Minibinder variants against an LprI N-terminal domain-containing protein

The binder covers a mostly helical surface of the lysozyme inhibitor LprI N-terminal domain-containing protein, where aromatic side chains lie among polar and charged ones beside a loop bearing a tryptophan. All structures and changes in binding described here are computed, not measured.

Target sequence: MQNSKFILLFILTVSSAFGQNVTNPLPALEKEVIQCIKENSNEEVNCYKEYYQELQFWETEVFDAVFEMLSKDKTEDEKTAFTAKQTAWKESTYWFFTKTMKEFQKKHPNKFVWDKDPKLKADAIVFYQKNTKYYIDRISYLLSLVAIK

Starting binder, 80 residues: MSEKEEFEKSMNEDLEEALKTSKTNPEAFVKIMPVFIKYQRKLRTSDTEEAKEILKEFEKVDLAKVIKDLIGIFEERKKQ

Backbone model:
């Protein structure tokens, strides 16, 4: 609870300060999840879950900002092609999500990452880490299009 | 109607619209994600004590589970 509000509050503050420009949110998000784990060692999985949720939010925000910057002098066809690639990438997250869930379930038949079982903790974290990396790589790619590191 | 009932009605209407307008499981997956973000943001900007209580319940939700369950409902409806 506190970690979700803390991460969101920090991100909203950073977003407000940079609402006129694109800024890389990844260093701040990484610091937040590390601090969440430090402060909530008994609920580490929840920290990774919340990090995943924040990265989903920030991918959309970064895309919108990068699209606005890149589309100023583009034709409607070029704009449509760019948004179609975003849609295709976002739909690919479904396939990645189901793939990583199947990998988890090969080790833990009939279990899900949200089951509150200490034996599942390490592999639930791996699931979230894989899915967050998928979003981190996407955000990094989008920022590279406008030369932000 | 209470603030909670209004919130739940509005969110459920948006989720239902996302599922109704989706043709594939990946499309449904993509469309329900922004609904959760929209309503979480709405709760966090509200000043009321009822919104704070709803937010506590909202933050207990495992989004991965909710997404899986909603996709299951979507698949069930496609069979009918």
């Amino acid at each position: 609870m506190q970690n979700s509000k803390f991460i969101l509050l920090f991100i909203l503050t950073v977003s407000s300060a940079f609402g006129q420009n694109v800024t890389n949110p990844l260093p701040a998000l990484e610091k937040e999840v590390i601090q969440c784990i430090k402060e909530n060692s008994n609920e580490e999985v929840n920290c990774y879950k919340e990090y995943y949720q924040e990265l989903q939010f920030w991918e959309t925000e970064v895309f919108d900002a990068v699209f606005e910057m890149l589309s100023k002098d583009k034709t409607e066809d070029e704009k449509t092609a760019f948004t179609a690639k975003q849609t295709a990438w976002k739909e690919s997250t479904y396939w990645f999500f189901t793939k990583t869930m199947k990998e988890f379930q090969k080790k833990h038949p009939n279990k899900f990452v949200w089951d509150k079982d200490p034996k599942l903790k390490a592999d639930a974290i791996v699931f979230y880490q894989k899915n967050t990396k998928y979003y981190i790589d996407r955000i990094s790619y989008l920022l590279s299009l406008v030369a932000i590191k | 109607m209470s603030e909670k009932e209004e919130f739940e009605k509005s969110m459920n209407e948006d989720l239902e619209e996302a599922l109704k307008t989706s043709k594939t499981n990946p499309e449904a997956f993509v469309k329900i994600m922004p609904v959760f973000i929209k309503y979480q943001r709405k709760l966090r900007t509200s000043d009321t004590e009822e919104a704070k209580e709803i937010l506590k319940e909202f933050e207990k939700v495992d989004l991965a589970k909710v997404i899986k369950d909603l996709i299951g409902i979507f698949e069930e409806r496609k069979k009918q």

The starting binder meets this surface through helix 2, helix 4 and the loop leading into helix 4. Each design is made from the incumbent, the best design so far, and compared with it.

1. With phenylalanine 29 changed to asparagine, predicted binding drops sharply. In binder helix 2, Phe29 rests against the target's Thr93, Tyr94 and Phe97, whereas the variant cannot be placed reliably. A small amide is probably a poor substitute for a ring on this aromatic patch. Phe29 stays.

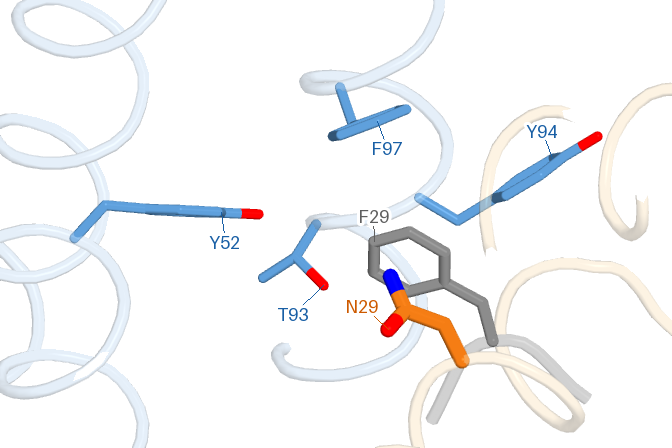
Phenylalanine 29 (gray) to asparagine (orange), overlaid on the incumbent's pose, with target Thr93, Tyr94 and Phe97 in blue. Only one of the repeated predictions is pictured each time, with dashes for its possible hydrogen bonds; the text goes by what most predictions agree on, which may be fewer bonds.

2. As far as modelled binding goes, alanine 64 to isoleucine is severely detrimental. Ala64, in binder helix 4, sits against target Phe97 and Trp114. No dependable complex emerges with isoleucine, suggesting too little room for a branched side chain. Alanine is retained.

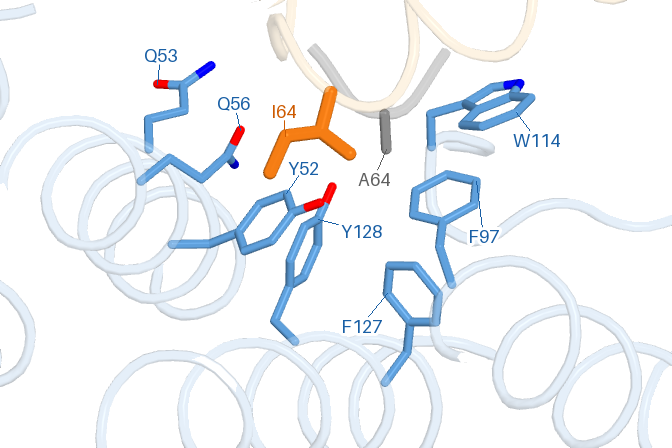
Alanine 64 to isoleucine, overlaid on the incumbent's pose, with target Phe97, Trp114 and Phe127.

3. The isoleucine 37 to lysine variant is expected to bind far less tightly than the incumbent. Ile37 of binder helix 2 lies against target Gln56 and Phe57, and with lysine the binding mode becomes uncertain. A long, charged side chain may be hard to accommodate here. The mutation is dropped.

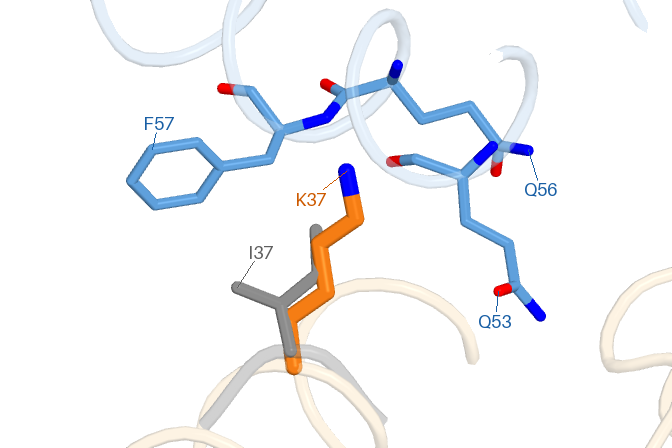
Isoleucine 37 to lysine, overlaid on the incumbent's pose, with target Gln53, Gln56 and Phe57.

4. From what the model says, glutamate 27 to asparagine with leucine 55 to isoleucine likely diminishes binding greatly. Binder Glu27, in helix 2, only grazes target Glu91, and Leu55, in helix 3, has no consistent partner. These contacts do not explain why the variant lacks a convincing placement, or which mutation matters. Neither is kept.

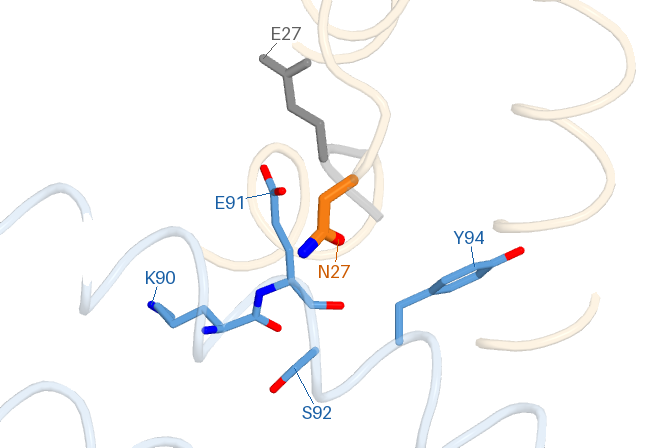
Glutamate 27 to asparagine, overlaid on the incumbent's pose, with target Lys90, Glu91 and Tyr94.

5. Within the binder, changing glutamate 59 to glutamine increases predicted affinity. Either residue, in helix 3, merely brushes target Lys49, but the binder shifts. Its Ile37 gains contact with target Thr60, its Gln40 meets target Phe57, and its Arg41 forms a salt bridge with target Asp64, while its Phe29 leaves target Phe97. The benefit plausibly comes from this repositioning. This design becomes the incumbent.

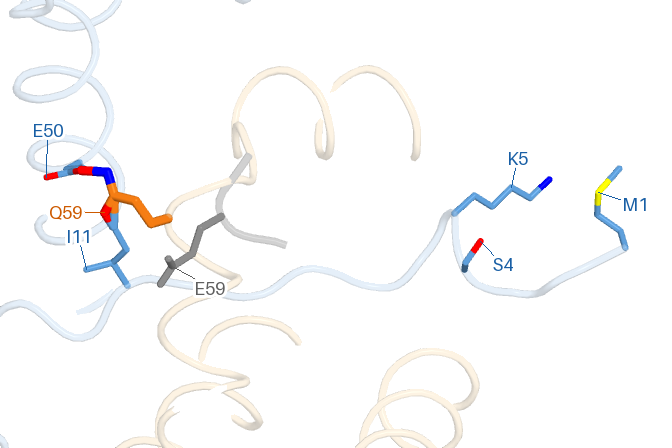
Glutamate 59 to glutamine, with target Lys5, Ile11 and Glu50.

6. With alanine 64 changed to leucine, binding drops, per the model. Leucine keeps target Phe97 and Trp114 and adds Tyr52, Phe127 and Tyr128, but the binder moves. Its Phe29 regains target Phe97 and its salt bridges rearrange, while its Ile37 and Gln40 lose target Thr60 and Phe57. As with isoleucine, bulk here seems to disturb the wider fit. Ala64 stays.

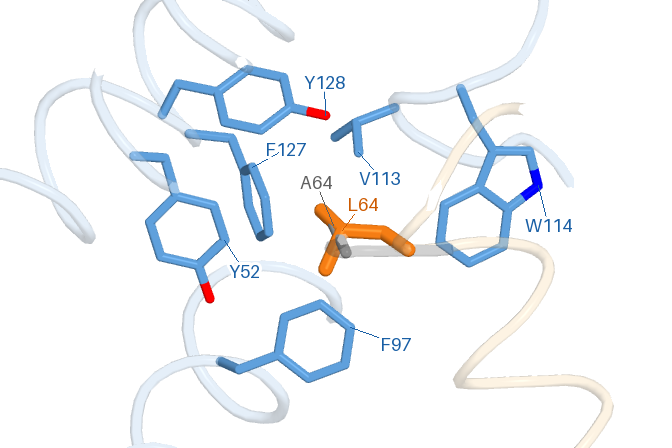
Alanine 64 to leucine, with target Tyr52, Phe97, Trp114, Phe127 and Tyr128.

7. For predicted binding, glutamate 16 to methionine with aspartate 62 to threonine is highly detrimental. Glu16, in binder helix 1, makes no lasting contact, but the binder's loop residue Asp62 touches target Lys49 and Trp114 and hydrogen-bonds to Tyr128. The variant has no reliable placement. Losing the aspartate is the likelier cause, though it is not tested alone. Both mutations are discarded.

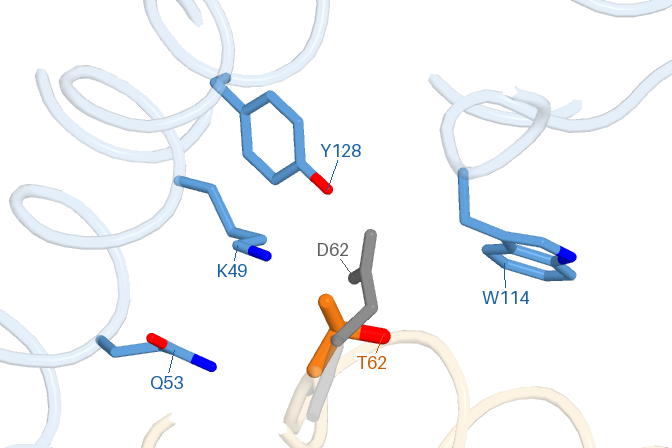
Aspartate 62 to threonine, overlaid on the incumbent's pose, with target Lys49, Trp114 and Tyr128.

8. The isoleucine 54 to valine variant is expected to bind less tightly than the incumbent. Neither side chain, in binder helix 3, consistently reaches the target. The binder shifts, but direct contacts offer no explanation. Isoleucine remains.

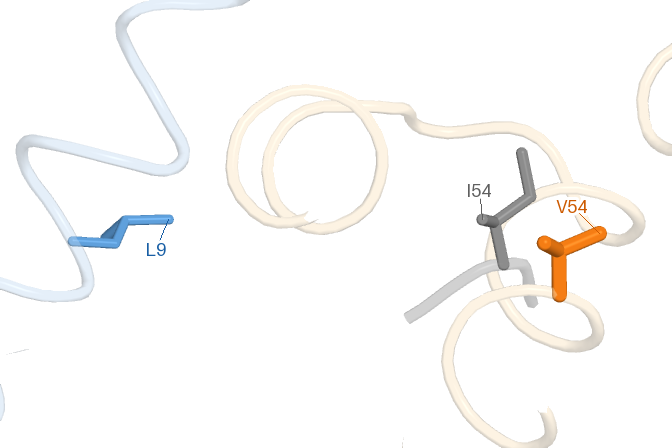
Isoleucine 54 to valine, with target Leu9.

9. According to the model, phenylalanine 29 to glutamine with arginine 44 to phenylalanine likely weakens binding a great deal. In binder helix 2, Phe29 lies on target Thr93 and Tyr94, while Arg44 touches target Leu12 and Phe57 and forms a salt bridge with Glu54. The variant's complex is uncertain. Losing the ring at 29, the charge at 44 or both could be responsible. The incumbent stands.

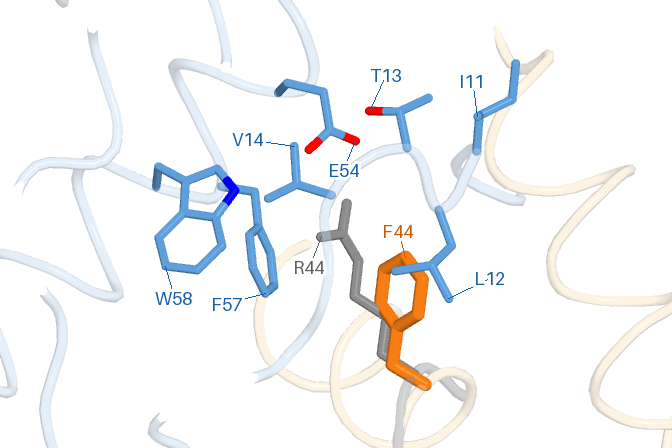
Arginine 44 to phenylalanine, overlaid on the incumbent's pose, with target Leu12, Glu54 and Phe57.

10. In the binder's helix 3, glutamate 57 to valine greatly decreases computed affinity. The glutamate has no persistent target contact, yet the variant cannot be positioned with confidence. Contacts leave this unexplained, although valine's low helix propensity might contribute. Glutamate is kept.

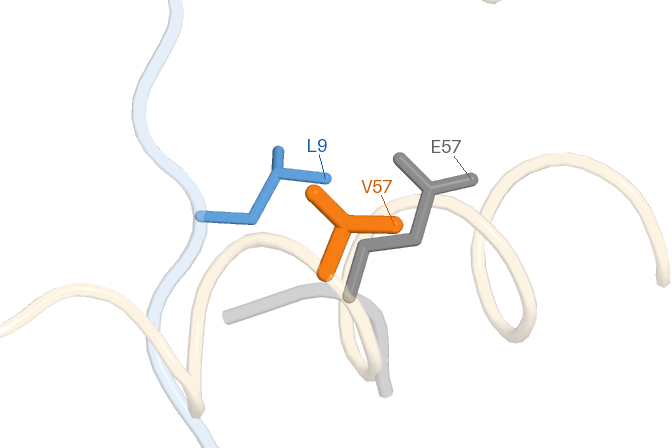
Glutamate 57 to valine, overlaid on the incumbent's pose, with target Leu9.

11. With lysine 68 changed to valine, predicted binding rises sharply. In binder helix 4, lysine lies against target Phe112 and Trp114; valine keeps Trp114 and exchanges Phe112 for Phe97. Binder Leu63 also gains target Gln56. A compact nonpolar group probably suits these rings better than a flexible, charged one. This design, carrying Gln59 and Val68, becomes the incumbent.

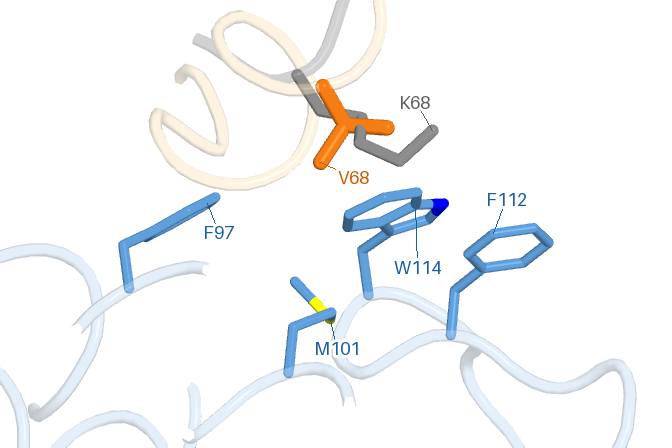
Lysine 68 to valine, with target Phe97, Met101, Phe112 and Trp114.

12. As far as computed binding goes, isoleucine 37 to asparagine with valine 61 to alanine is beneficial. Where binder Ile37 rests on target Phe57 and Thr60, asparagine hydrogen-bonds to Gln56 and Thr60. In the binder's loop, Val61 scarcely reaches target Gln53, whereas Ala61 makes a backbone hydrogen bond with it. Binder Lys60 gains a backbone hydrogen bond with target Lys49. Better polar pairing may explain the gain, but neither mutation can be credited alone. Both pass into the new incumbent.

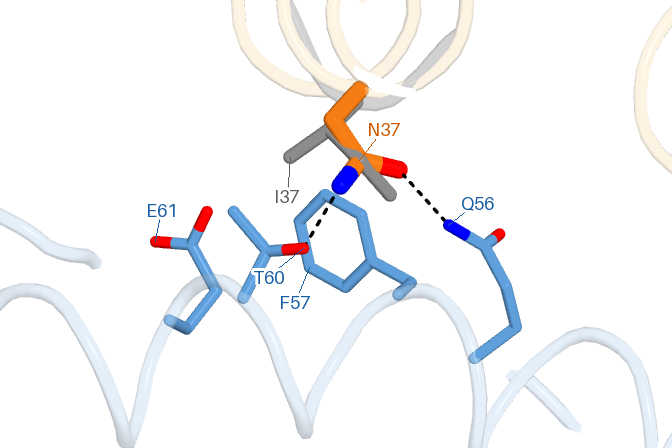
Isoleucine 37 to asparagine, with target Gln56, Phe57 and Thr60.

13. The isoleucine 67 to valine variant is predicted to bind about as well as the incumbent. Both side chains, in binder helix 4, touch target Phe97, so the extra carbon appears dispensable, although binder Phe29 loses contact with target Lys90. The incumbent keeps isoleucine.

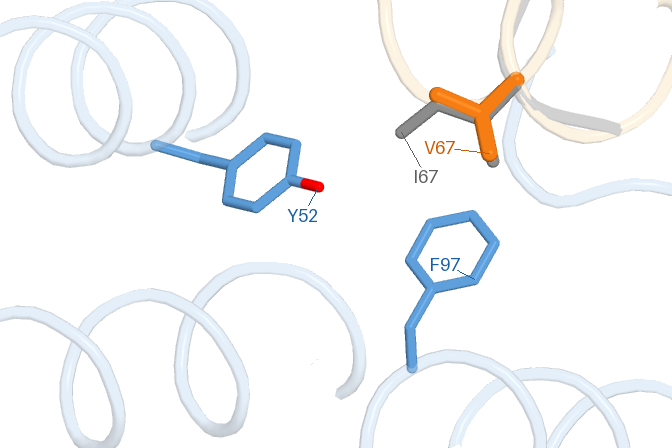
Isoleucine 67 to valine, with target Tyr52 and Phe97.

14. From what the model says, proline 34 to aspartate likely has little effect on binding. Proline, in binder helix 2, only skims target Lys90, whereas aspartate forms a salt bridge with it. Binder Arg41 gains target Phe57, and binder Phe29 loses target Lys90. These changes may cancel, or the salt bridge may be worth little in water. The mutation is not adopted.

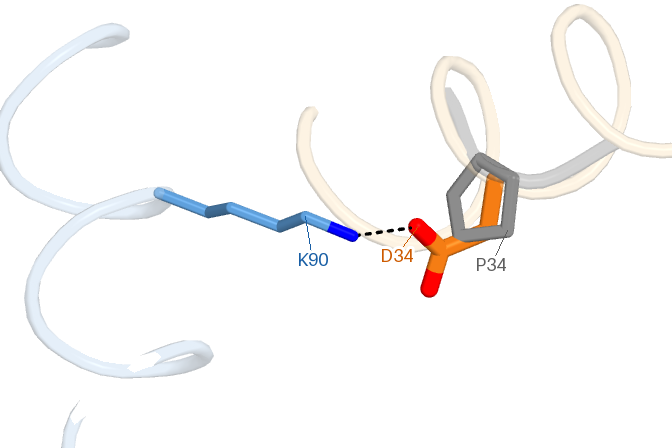
Proline 34 to aspartate, with target Lys90.

15. Within the binder, arginine 41 to histidine leaves predicted affinity about the same. Arginine, in helix 2, forms salt bridges with target Glu61 and Asp64; histidine lies against Glu61 and hydrogen-bonds to it. A hydrogen-bond donor may be enough here. Arg41 stays.

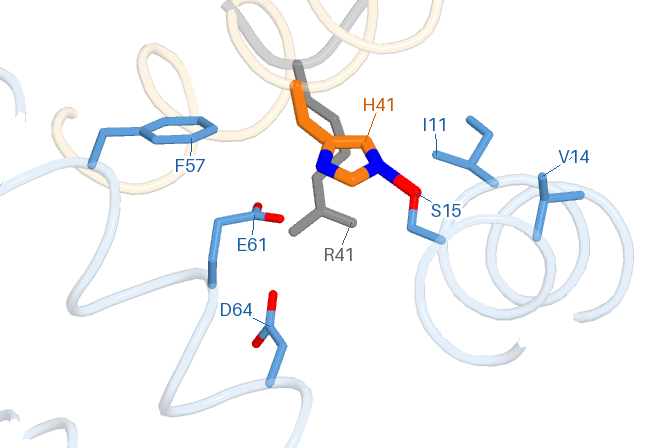
Arginine 41 to histidine, with target Phe57, Glu61 and Asp64.

16. With asparagine 25 changed to isoleucine and lysine 65 to tryptophan, modelled binding falls steeply. In binder helix 2, Ile25 still touches target Tyr94 but lacks the asparagine's hydrogen bond. In helix 4, Trp65 meets target Trp114, as lysine does. Binder Ile67 gains target Tyr94, but binder Phe29 loses target Lys90 and Thr93, and binder Ala64 loses target Phe127. The missing hydrogen bond, the added bulk or both may be to blame. Neither mutation is kept.

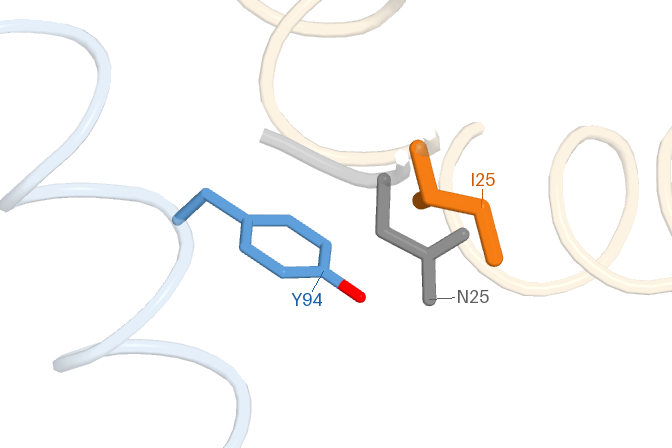
Asparagine 25 to isoleucine, with target Tyr94.

The best overall is design 12, predicted to bind far better than the start. It carries glutamate 59 to glutamine, lysine 68 to valine, isoleucine 37 to asparagine and valine 61 to alanine.

Final binder: MSEKEEFEKSMNEDLEEALKTSKTNPEAFVKIMPVFNKYQRKLRTSDTEEAKEILKEFQKADLAKVIVDLIGIFEERKKQ

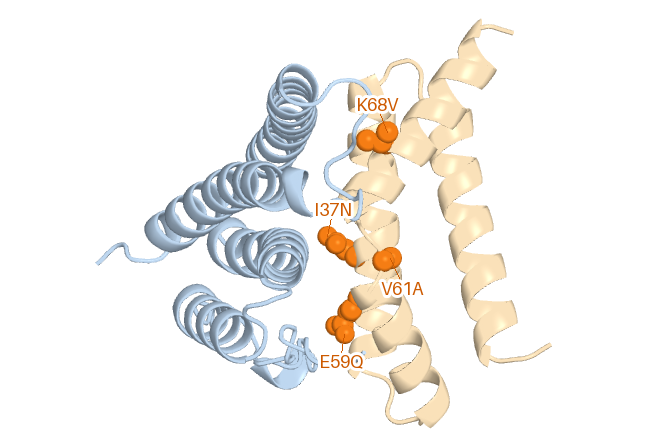
The final complex, with the target pale blue, the binder pale orange and side chains that differ from the start as orange spheres.

The predictions favor compact nonpolar side chains against target Phe97 and Trp114: alanine at binder position 64, valine at 68, and isoleucine or valine at 67. Around target Tyr94, they favor the binder's aromatic Phe29 and, less certainly, its hydrogen-bonding Asn25. Along the target helix from Lys49 to Asp64, they favor polar pairing, with binder Asn37 and Ala61 taken together, and arginine or histidine at 41. Glutamine is preferred to glutamate at 59, apparently indirectly. Binder Arg44 and Asp62 look worth keeping, though each is changed only alongside another mutation. The predictions disfavor bulk at 64, lysine at 37 and a small polar residue at 29, as well as valine at binder positions 54 and 57, even though the residues it replaces make no steady contact with the target.